A serine set in a glycine-rich turn, with a histidine nearby, is the landmark of this site on a type 1 glutamine amidotransferase-like domain-containing protein from Lactobacillales.

The target sequence is: MTNILMSLFSEKEEWSSALEKYLAGKKVFILAFSFAAEYIHSSEEWIQAYGQPEGEYYTPMLKVLTSYGVGEEEISWGNYFEDSPRALQAKINEAEVLFLPGGAPDEFFDRLKEKNLIDAIQQFKGTILGFSAGAMVQIQDFHITEDDHYKEYGYHEGLDLLTDFDVEVHFEKDDSTMQASIQRCLKEKKKVVYGIGNAGAVIVEGDSILTLGEVEKYEQQSQ

The starting binder, with 64 residues and three helices, is: MRRPFEDTPARRQLRRRIRAARETYGGVFREAGARLAELASNGSTDEEEAEKERLKFLLLPFFY

Predicted starting complex, target first:
Amino acid sequence: MTNILMSLFSEKEEWSSALEKYLAGKKVFILAFSFAAEYIHSSEEWIQAYGQPEGEYYTPMLKVLTSYGVGEEEISWGNYFEDSPRALQAKINEAEVLFLPGGAPDEFFDRLKEKNLIDAIQQFKGTILGFSAGAMVQIQDFHITEDDHYKEYGYHEGLDLLTDFDVEVHFEKDDSTMQASIQRCLKEKKKVVYGIGNAGAVIVEGDSILTLGEVEKYEQQSQ
Amino acid sequence: MRRPFEDTPARRQLRRRIRAARETYGGVFREAGARLAELASNGSTDEEEAEKERLKFLLLPFFY
Repeated sequence: MTNILMSLFSEKEEWSSALEKYLAGKKVFILAFSFAAEYIHSSEEWIQAYGQPEGEYYTPMLKVLTSYGVGEEEISWGNYFEDSPRALQAKINEAEVLFLPGGAPDEFFDRLKEKNLIDAIQQFKGTILGFSAGAMVQIQDFHITEDDHYKEYGYHEGLDLLTDFDVEVHFEKDDSTMQASIQRCLKEKKKVVYGIGNAGAVIVEGDSILTLGEVEKYEQQSQ
Repeated sequence: MRRPFEDTPARRQLRRRIRAARETYGGVFREAGARLAELASNGSTDEEEAEKERLKFLLLPFFY
């Protein structure tokens, strides 16, 4: 299994070509389960957001994926409202890449659990690629830093693919709230936190951790 | 009733995230992101606060 964690999914970074070997010519399955319940309540609303050809989430994701050499015909989408748990598991088993989009990371995990996908994702042998919420949910227990949307700091259950660190996505080094969140996580939960900037990526493959671009590593201090 | 503007650290962060997402993804962020950035930069009515929350949920998949 290879895990790729980003803040924004971009084709325009100095390191972007490093993603080509994981994506070019691959069968990609998008788990489009990260939406906020307040926005999307039905299959019709889901299709308006994620559906071909003009879905507001579809078009930007397709543009970036095709820039990495993914054919549109090689992309499939998991519809939370229409696809059965068995159909979703079959799509996972056929895929070479699982794509985890951004959104509400806590609601994302809850939907994956509801559809009985946790075991299939944990047994996946290919590449799991996620940005924003899709990076966060790969962690065992991820923290959510308080902001204008999430009013309180807290820890949330994740996919348990990555156990040795947490992440701070959309990281800004001079943001005092993010710095405090990272230090709290280092005190309470993990020995390592990666601050992943909007132009940063982390690739985990076996025992190897590769940081690309705007990534800061924070470690629990030895006494 | 219009609330006075307070430029909190959270509002500044939201505007920075909106700018980065607009530069990266374009499209849907042109109008919705511009409106959300405006709402994050000014005092507001109750209707404008509700609009802000709706736009945050619309744009959430691109910066959370």

All structures and binding effects described here are computed, and none has been measured. Each candidate is made from, and compared with, the baseline: the best design so far.

## Candidate 1

Problem: The starting binder cannot be placed reliably on the target, so its contacts are unknown. Does L60→K, in its third helix, tend to improve or spoil binding?

Solution: It tends to spoil predicted binding. Placement stays uncertain, so contacts cannot explain why a charge fares worse than leucine.

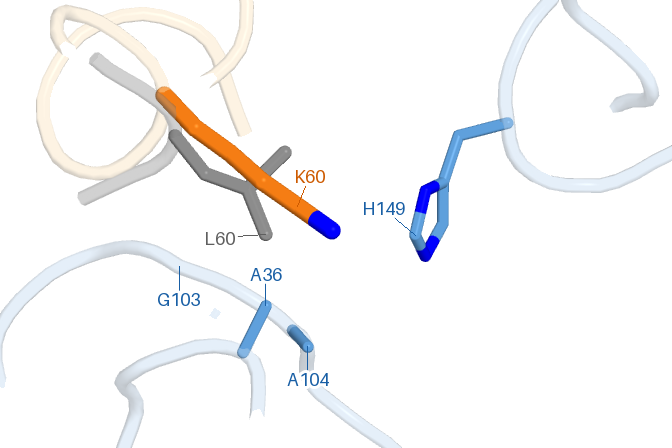
L60→K is shown with target A36, G103, A104 and H149, the old side chain in gray, the new in orange and target residues in blue. The close-ups each come from a single predicted structure, whose polar contacts are dashed; some don't hold up in repeat predictions, and the text doesn't count them.

## Candidate 2

Problem: How would A20→E, in the binder's first helix, change its engagement with the target?

Solution: It weakens predicted engagement. The side chain becomes larger and acidic, but without a dependable pose the cause remains open.

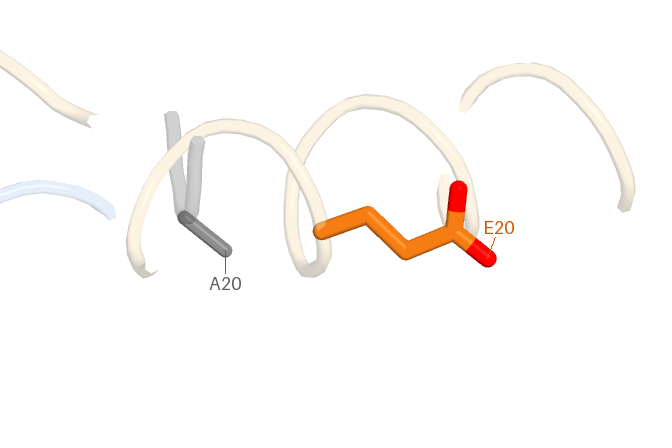
A20→E is shown with the old binder laid onto the new pose and no target residue close enough to draw.

## Candidate 3

Problem: What happens to binding if we go with F57→D in the third helix?

Solution: Predicted binding gets weaker, and the pose remains unresolved. Trading an aromatic ring for a short acid may remove useful nonpolar surface.

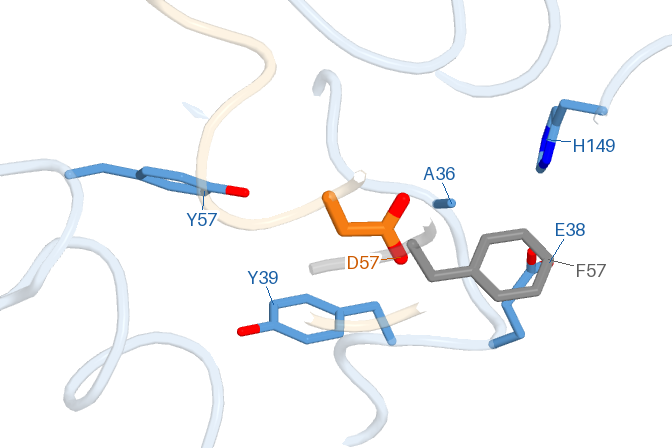
F57→D is shown with target A36, E38, Y39, Y57 and H149.

## Candidate 4

Problem: Is L14→K, in the first helix, likely to improve or spoil binding?

Solution: It is predicted to spoil it. There are still no trustworthy contacts, though losing a leucine could loosen the binder's own helical packing.

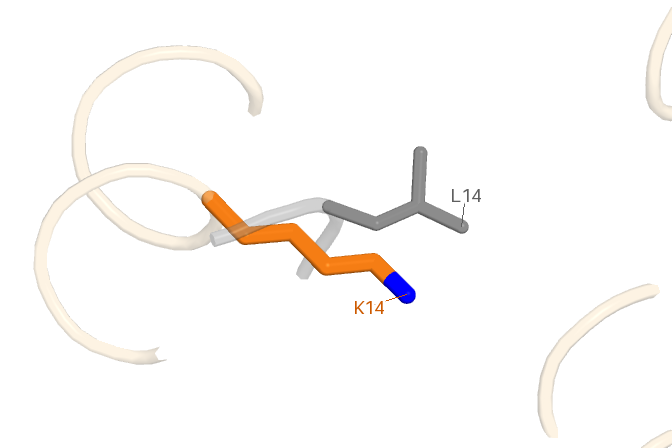
L14→K is shown with the old binder laid onto the new pose and no target residue within drawing range.

## Candidate 5

Problem: How would A10→N + Y64→E, in the first helix and at the binder's tail, change engagement?

Solution: The pair weakens modelled engagement. With placement still uncertain, neither substitution can be singled out, and the starting design remains the baseline.

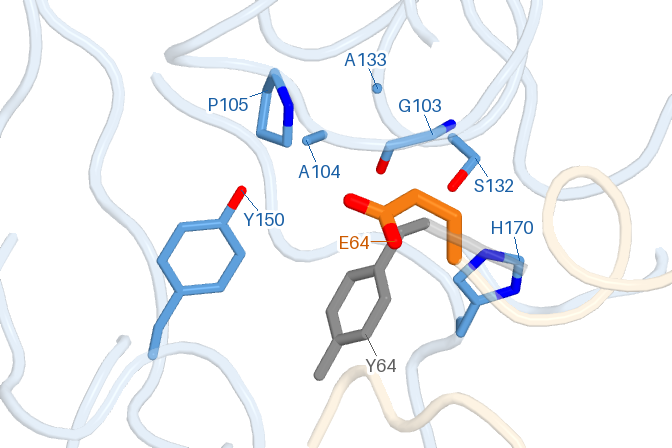
Y64→E is shown with target residues including G103, S132, A133 and H170.

## Candidate 6

Problem: What happens if we go with V28→I + L58→R, in the second and third helices?

Solution: Predicted binding improves greatly, and this becomes the baseline. The binder now has a credible pose, with I28 resting against target E56. Binder R58 lies against target Y39, forms a salt bridge with E56 and makes a backbone hydrogen bond to Y57. Charge pairing plausibly helps anchor the binder, although this candidate cannot divide the credit between its substitutions.

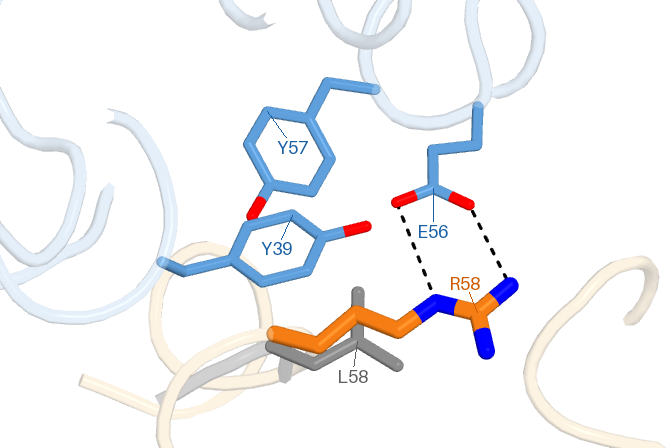
L58→R is shown with target Y39, E56 and Y57.

## Candidate 7

Problem: Binder I28 contacts target E56. Does I28→Q tend to improve or spoil binding?

Solution: It seems to do neither in the prediction, so I28 stays. The glutamine only grazes target E54 and E56, while binder R58 settles against E56. Isoleucine's contact therefore appears dispensable.

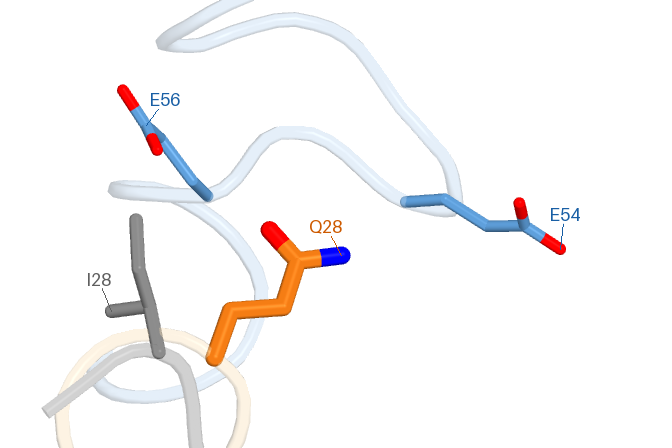
I28→Q is shown with target E54 and E56.

## Candidate 8

Problem: Binder R58 engages target Y39, E56 and Y57. How would R58→K change engagement?

Solution: It weakens predicted engagement. Lysine keeps all three interactions, so local contacts do not explain the loss. Elsewhere, binder Y25 gains target F9, while binder L14 and R17 lose target D148 and H170, respectively. Arginine's broad, flat charged group may seat the binder better.

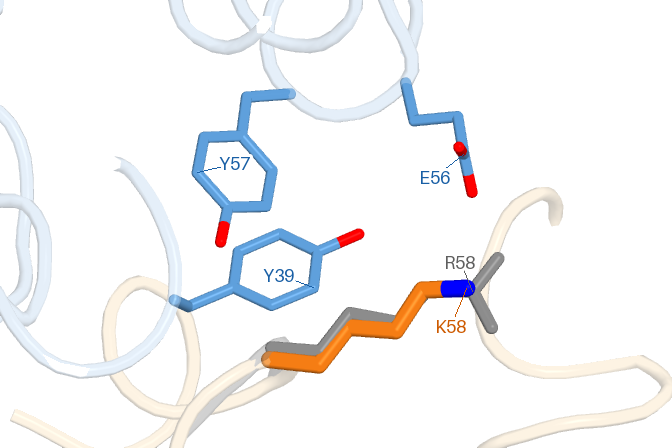
R58→K is shown with target Y39, E56 and Y57.

## Candidate 9

Problem: Binder L14 rests against the acidic target residue D148. What happens with L14→R?

Solution: Predicted binding gets much weaker, even though arginine keeps the contact and adds a salt bridge to D148. Lysine also fares poorly here, suggesting that leucine's nonpolar bulk, perhaps by supporting the fold, matters more than charge pairing.

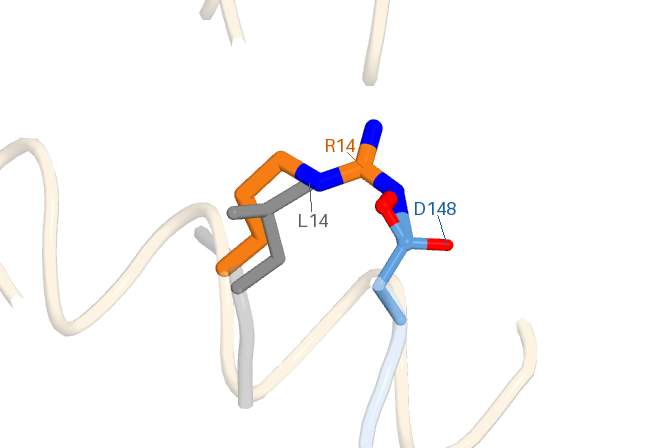
L14→R is shown with target D148.

## Candidate 10

Problem: Binder L60 nestles among target A36, G103, A104 and H149. Does L60→P improve or spoil binding?

Solution: It is predicted to spoil it severely, and the pose becomes unreliable. Proline may distort the helix, and lysine's earlier result also fits a need for leucine's nonpolar shape here.

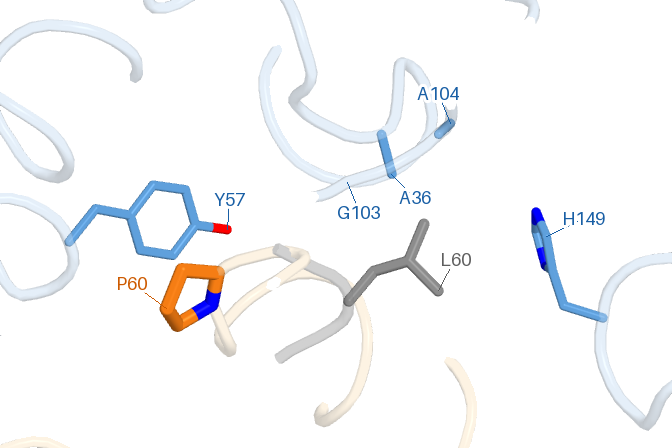
L60→P is shown with the variant laid onto the earlier design's pose, beside target A36, Y57, G103, A104 and H149.

## Candidate 11

Problem: Binder R17, in the first helix, leans on target H170, and binder K56, in the third, forms a salt bridge with target D148. How would R17→H + K56→H change engagement?

Solution: They weaken computed engagement. Binder H17 still meets target H170, but binder H56 merely brushes target H149. Histidine is shorter and mostly neutral, so the lost salt bridge is a plausible cause, though either substitution could contribute.

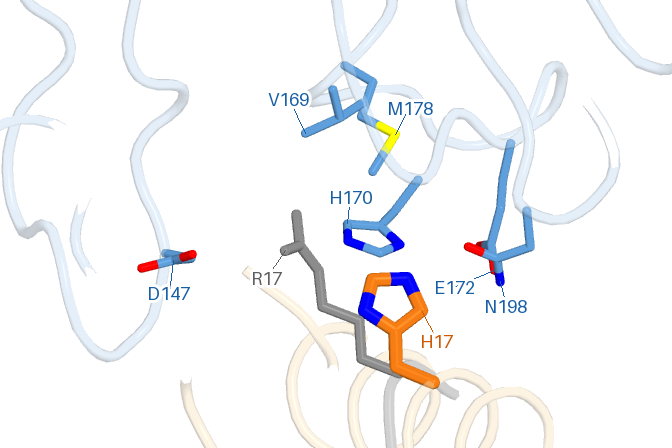
R17→H is shown with target residues including D147, H170, E172 and M178.

## Candidate 12

Problem: Binder F57 contacts target A36, E38 and H149. Binder Y64 lies against target G103, D147, H149 and Y150, with hydrogen bonds to G103, S132, A133 and D147. What happens with F57→E + Y64→I?

Solution: Predicted binding gets far weaker, and the binder can no longer be placed reliably. Two well-connected rings disappear together, and the new acid may repel target E38, as aspartate might have earlier. Their separate costs are unknown.

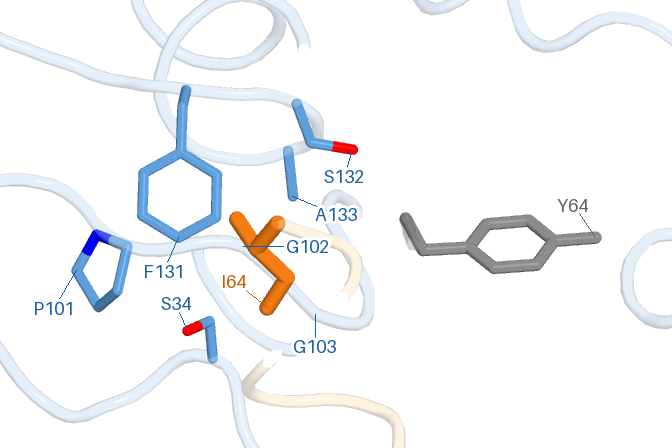
Y64→I is shown with the variant laid onto the earlier design's pose, near target residues including G103, F131, S132 and A133.

## Candidate 13

Problem: P61, in the binder's tail loop, touches target Y57. Does P61→Y tend to improve or spoil binding?

Solution: It seems to do neither to predicted binding, so P61 stays. Tyrosine reaches target Y50, Y57, M61 and P101 and hydrogen-bonds to the backbone of Y57. Losing proline's rigidity may offset this added contact.

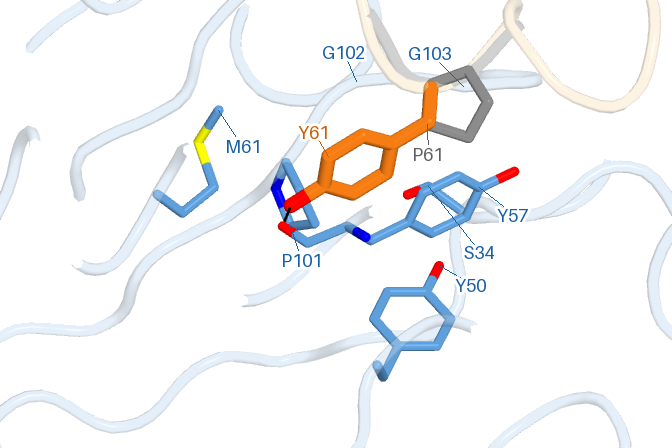
P61→Y is shown with target residues including Y50, Y57, M61 and P101.

## Candidate 14

Problem: F63, also in the binder's tail, only skims target S132 and H170. How would F63→L change engagement?

Solution: It strengthens predicted engagement and joins the baseline. Leucine just brushes target H170, while binder I28 gains contact with target Y57. These contacts explain little, but a smaller side chain may let the tail settle more easily.

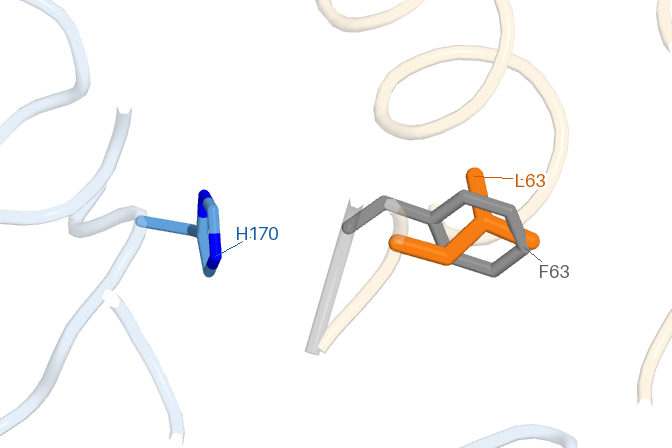
F63→L is shown with target H170.

## Candidate 15

Problem: Binder K56 holds target D148 through a salt bridge and a hydrogen bond, though it sits near target K151. Binder R58 pairs with target E56. What happens with K56→E + R58→A?

Solution: Predicted binding gets much weaker. The new glutamate finds no lasting partner, while alanine retains the contacts with target Y39 and Y57. Losing both salt bridges is the likely reason, with neither one's share isolated.

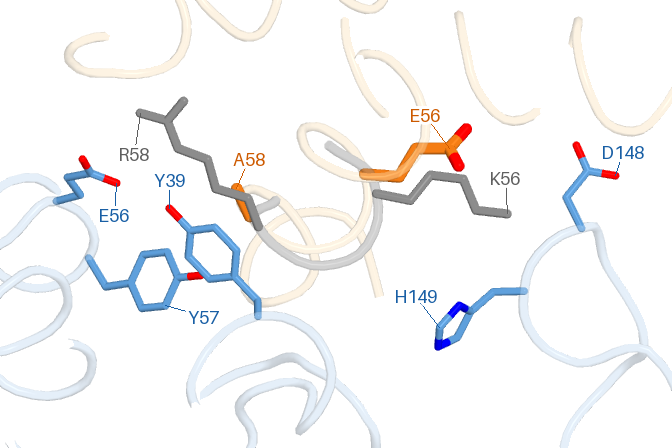
K56→E + R58→A is shown with target Y39, E56, Y57, D148 and H149.

## Candidate 16

Problem: N42 lies in a binder loop without persistent target contact. Is N42→Q likely to improve or spoil binding?

Solution: It is expected to do neither, and N42 stays. Glutamine also remains free of the target, so this small extension of an amide side chain probably changes little.

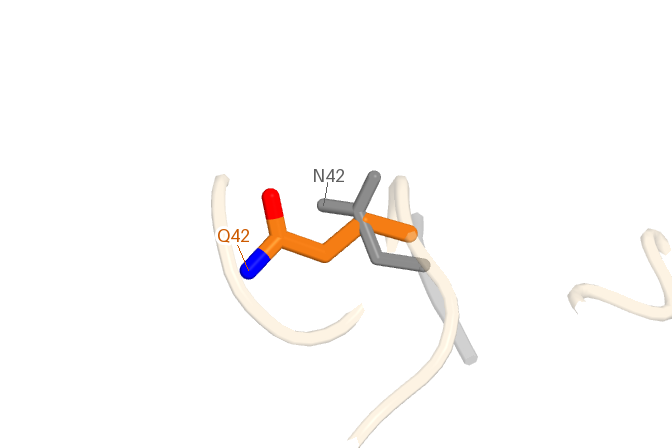
N42→Q is shown with no target residue near enough to draw.

## Candidate 17

Problem: In the first helix, binder R16 forms salt bridges with target E172 and D175, and binder A20 grazes target L8 and N198. How would R16→E + A20→L change engagement?

Solution: They weaken modelled engagement. Leucine settles against target N198, but glutamate hardly meets E172, and the bridges vanish. Facing an acidic patch with another acid probably hurts, although leucine's own effect is unknown.

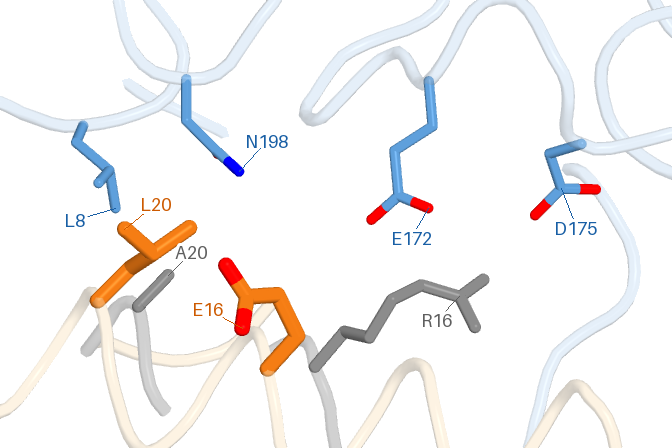
R16→E + A20→L is shown with target L8, E172, D175 and N198.

## Candidate 18

Problem: S44, in a binder loop, has no regular partner on the target. What happens with S44→M?

Solution: Predicted binding improves, and the substitution is kept. Methionine has no regular partner either, so direct contacts do not explain the gain. The effect may be indirect: binder K56 now meets target H149 and no longer sits near the positive target K151.

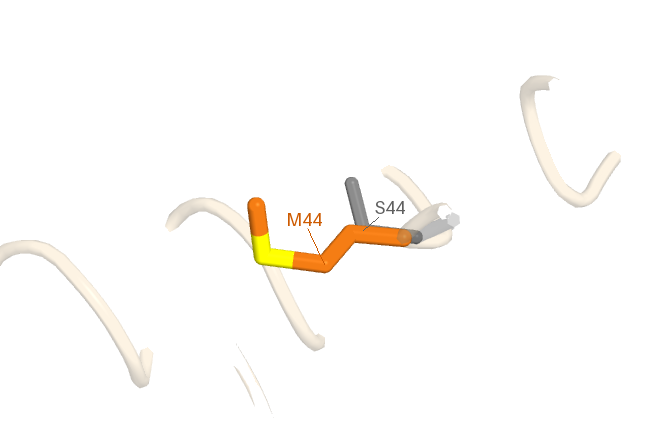
S44→M is shown with no target residue close enough to include.

## What the predictions favor

The best design overall carries V28→I + S44→M + L58→R + F63→L. It has a confidently modelled interface and is predicted to bind far better than the start.

Its sequence is: MRRPFEDTPARRQLRRRIRAARETYGGIFREAGARLAELASNGMTDEEEAEKERLKFRLLPFLY

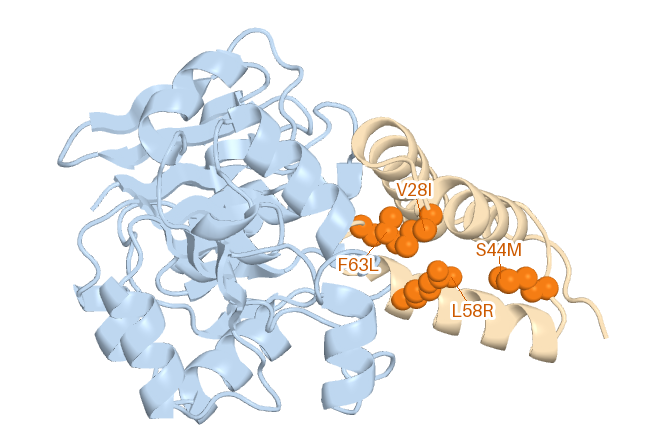
The whole final complex shows the target in pale blue, the binder in pale orange and the side chains that differ from the start as orange spheres.

The predictions favor positive side chains facing the target's acids: binder R58 at target E56, binder K56 at target D148, and binder R16 at target E172 and D175. Arginine is preferred to lysine at position 58, while the evidence for positions 16 and 56 comes only from paired substitutions.

They also favor nonpolar and aromatic side chains around target A36, G103 and H149, supplied by binder F57, L60 and Y64. The last of these uses its backbone to hydrogen-bond with target S132 and A133. Elsewhere in the binder, leucine suits positions 14 and 63 and methionine suits 44, while 28, 42 and 61 tolerate the alternatives tried.

The predictions argue against proline or lysine at binder position 60, acids at 57, and reversing the charges that face the target's acids. They also disfavor a positive charge at position 14, even when it adds a salt bridge.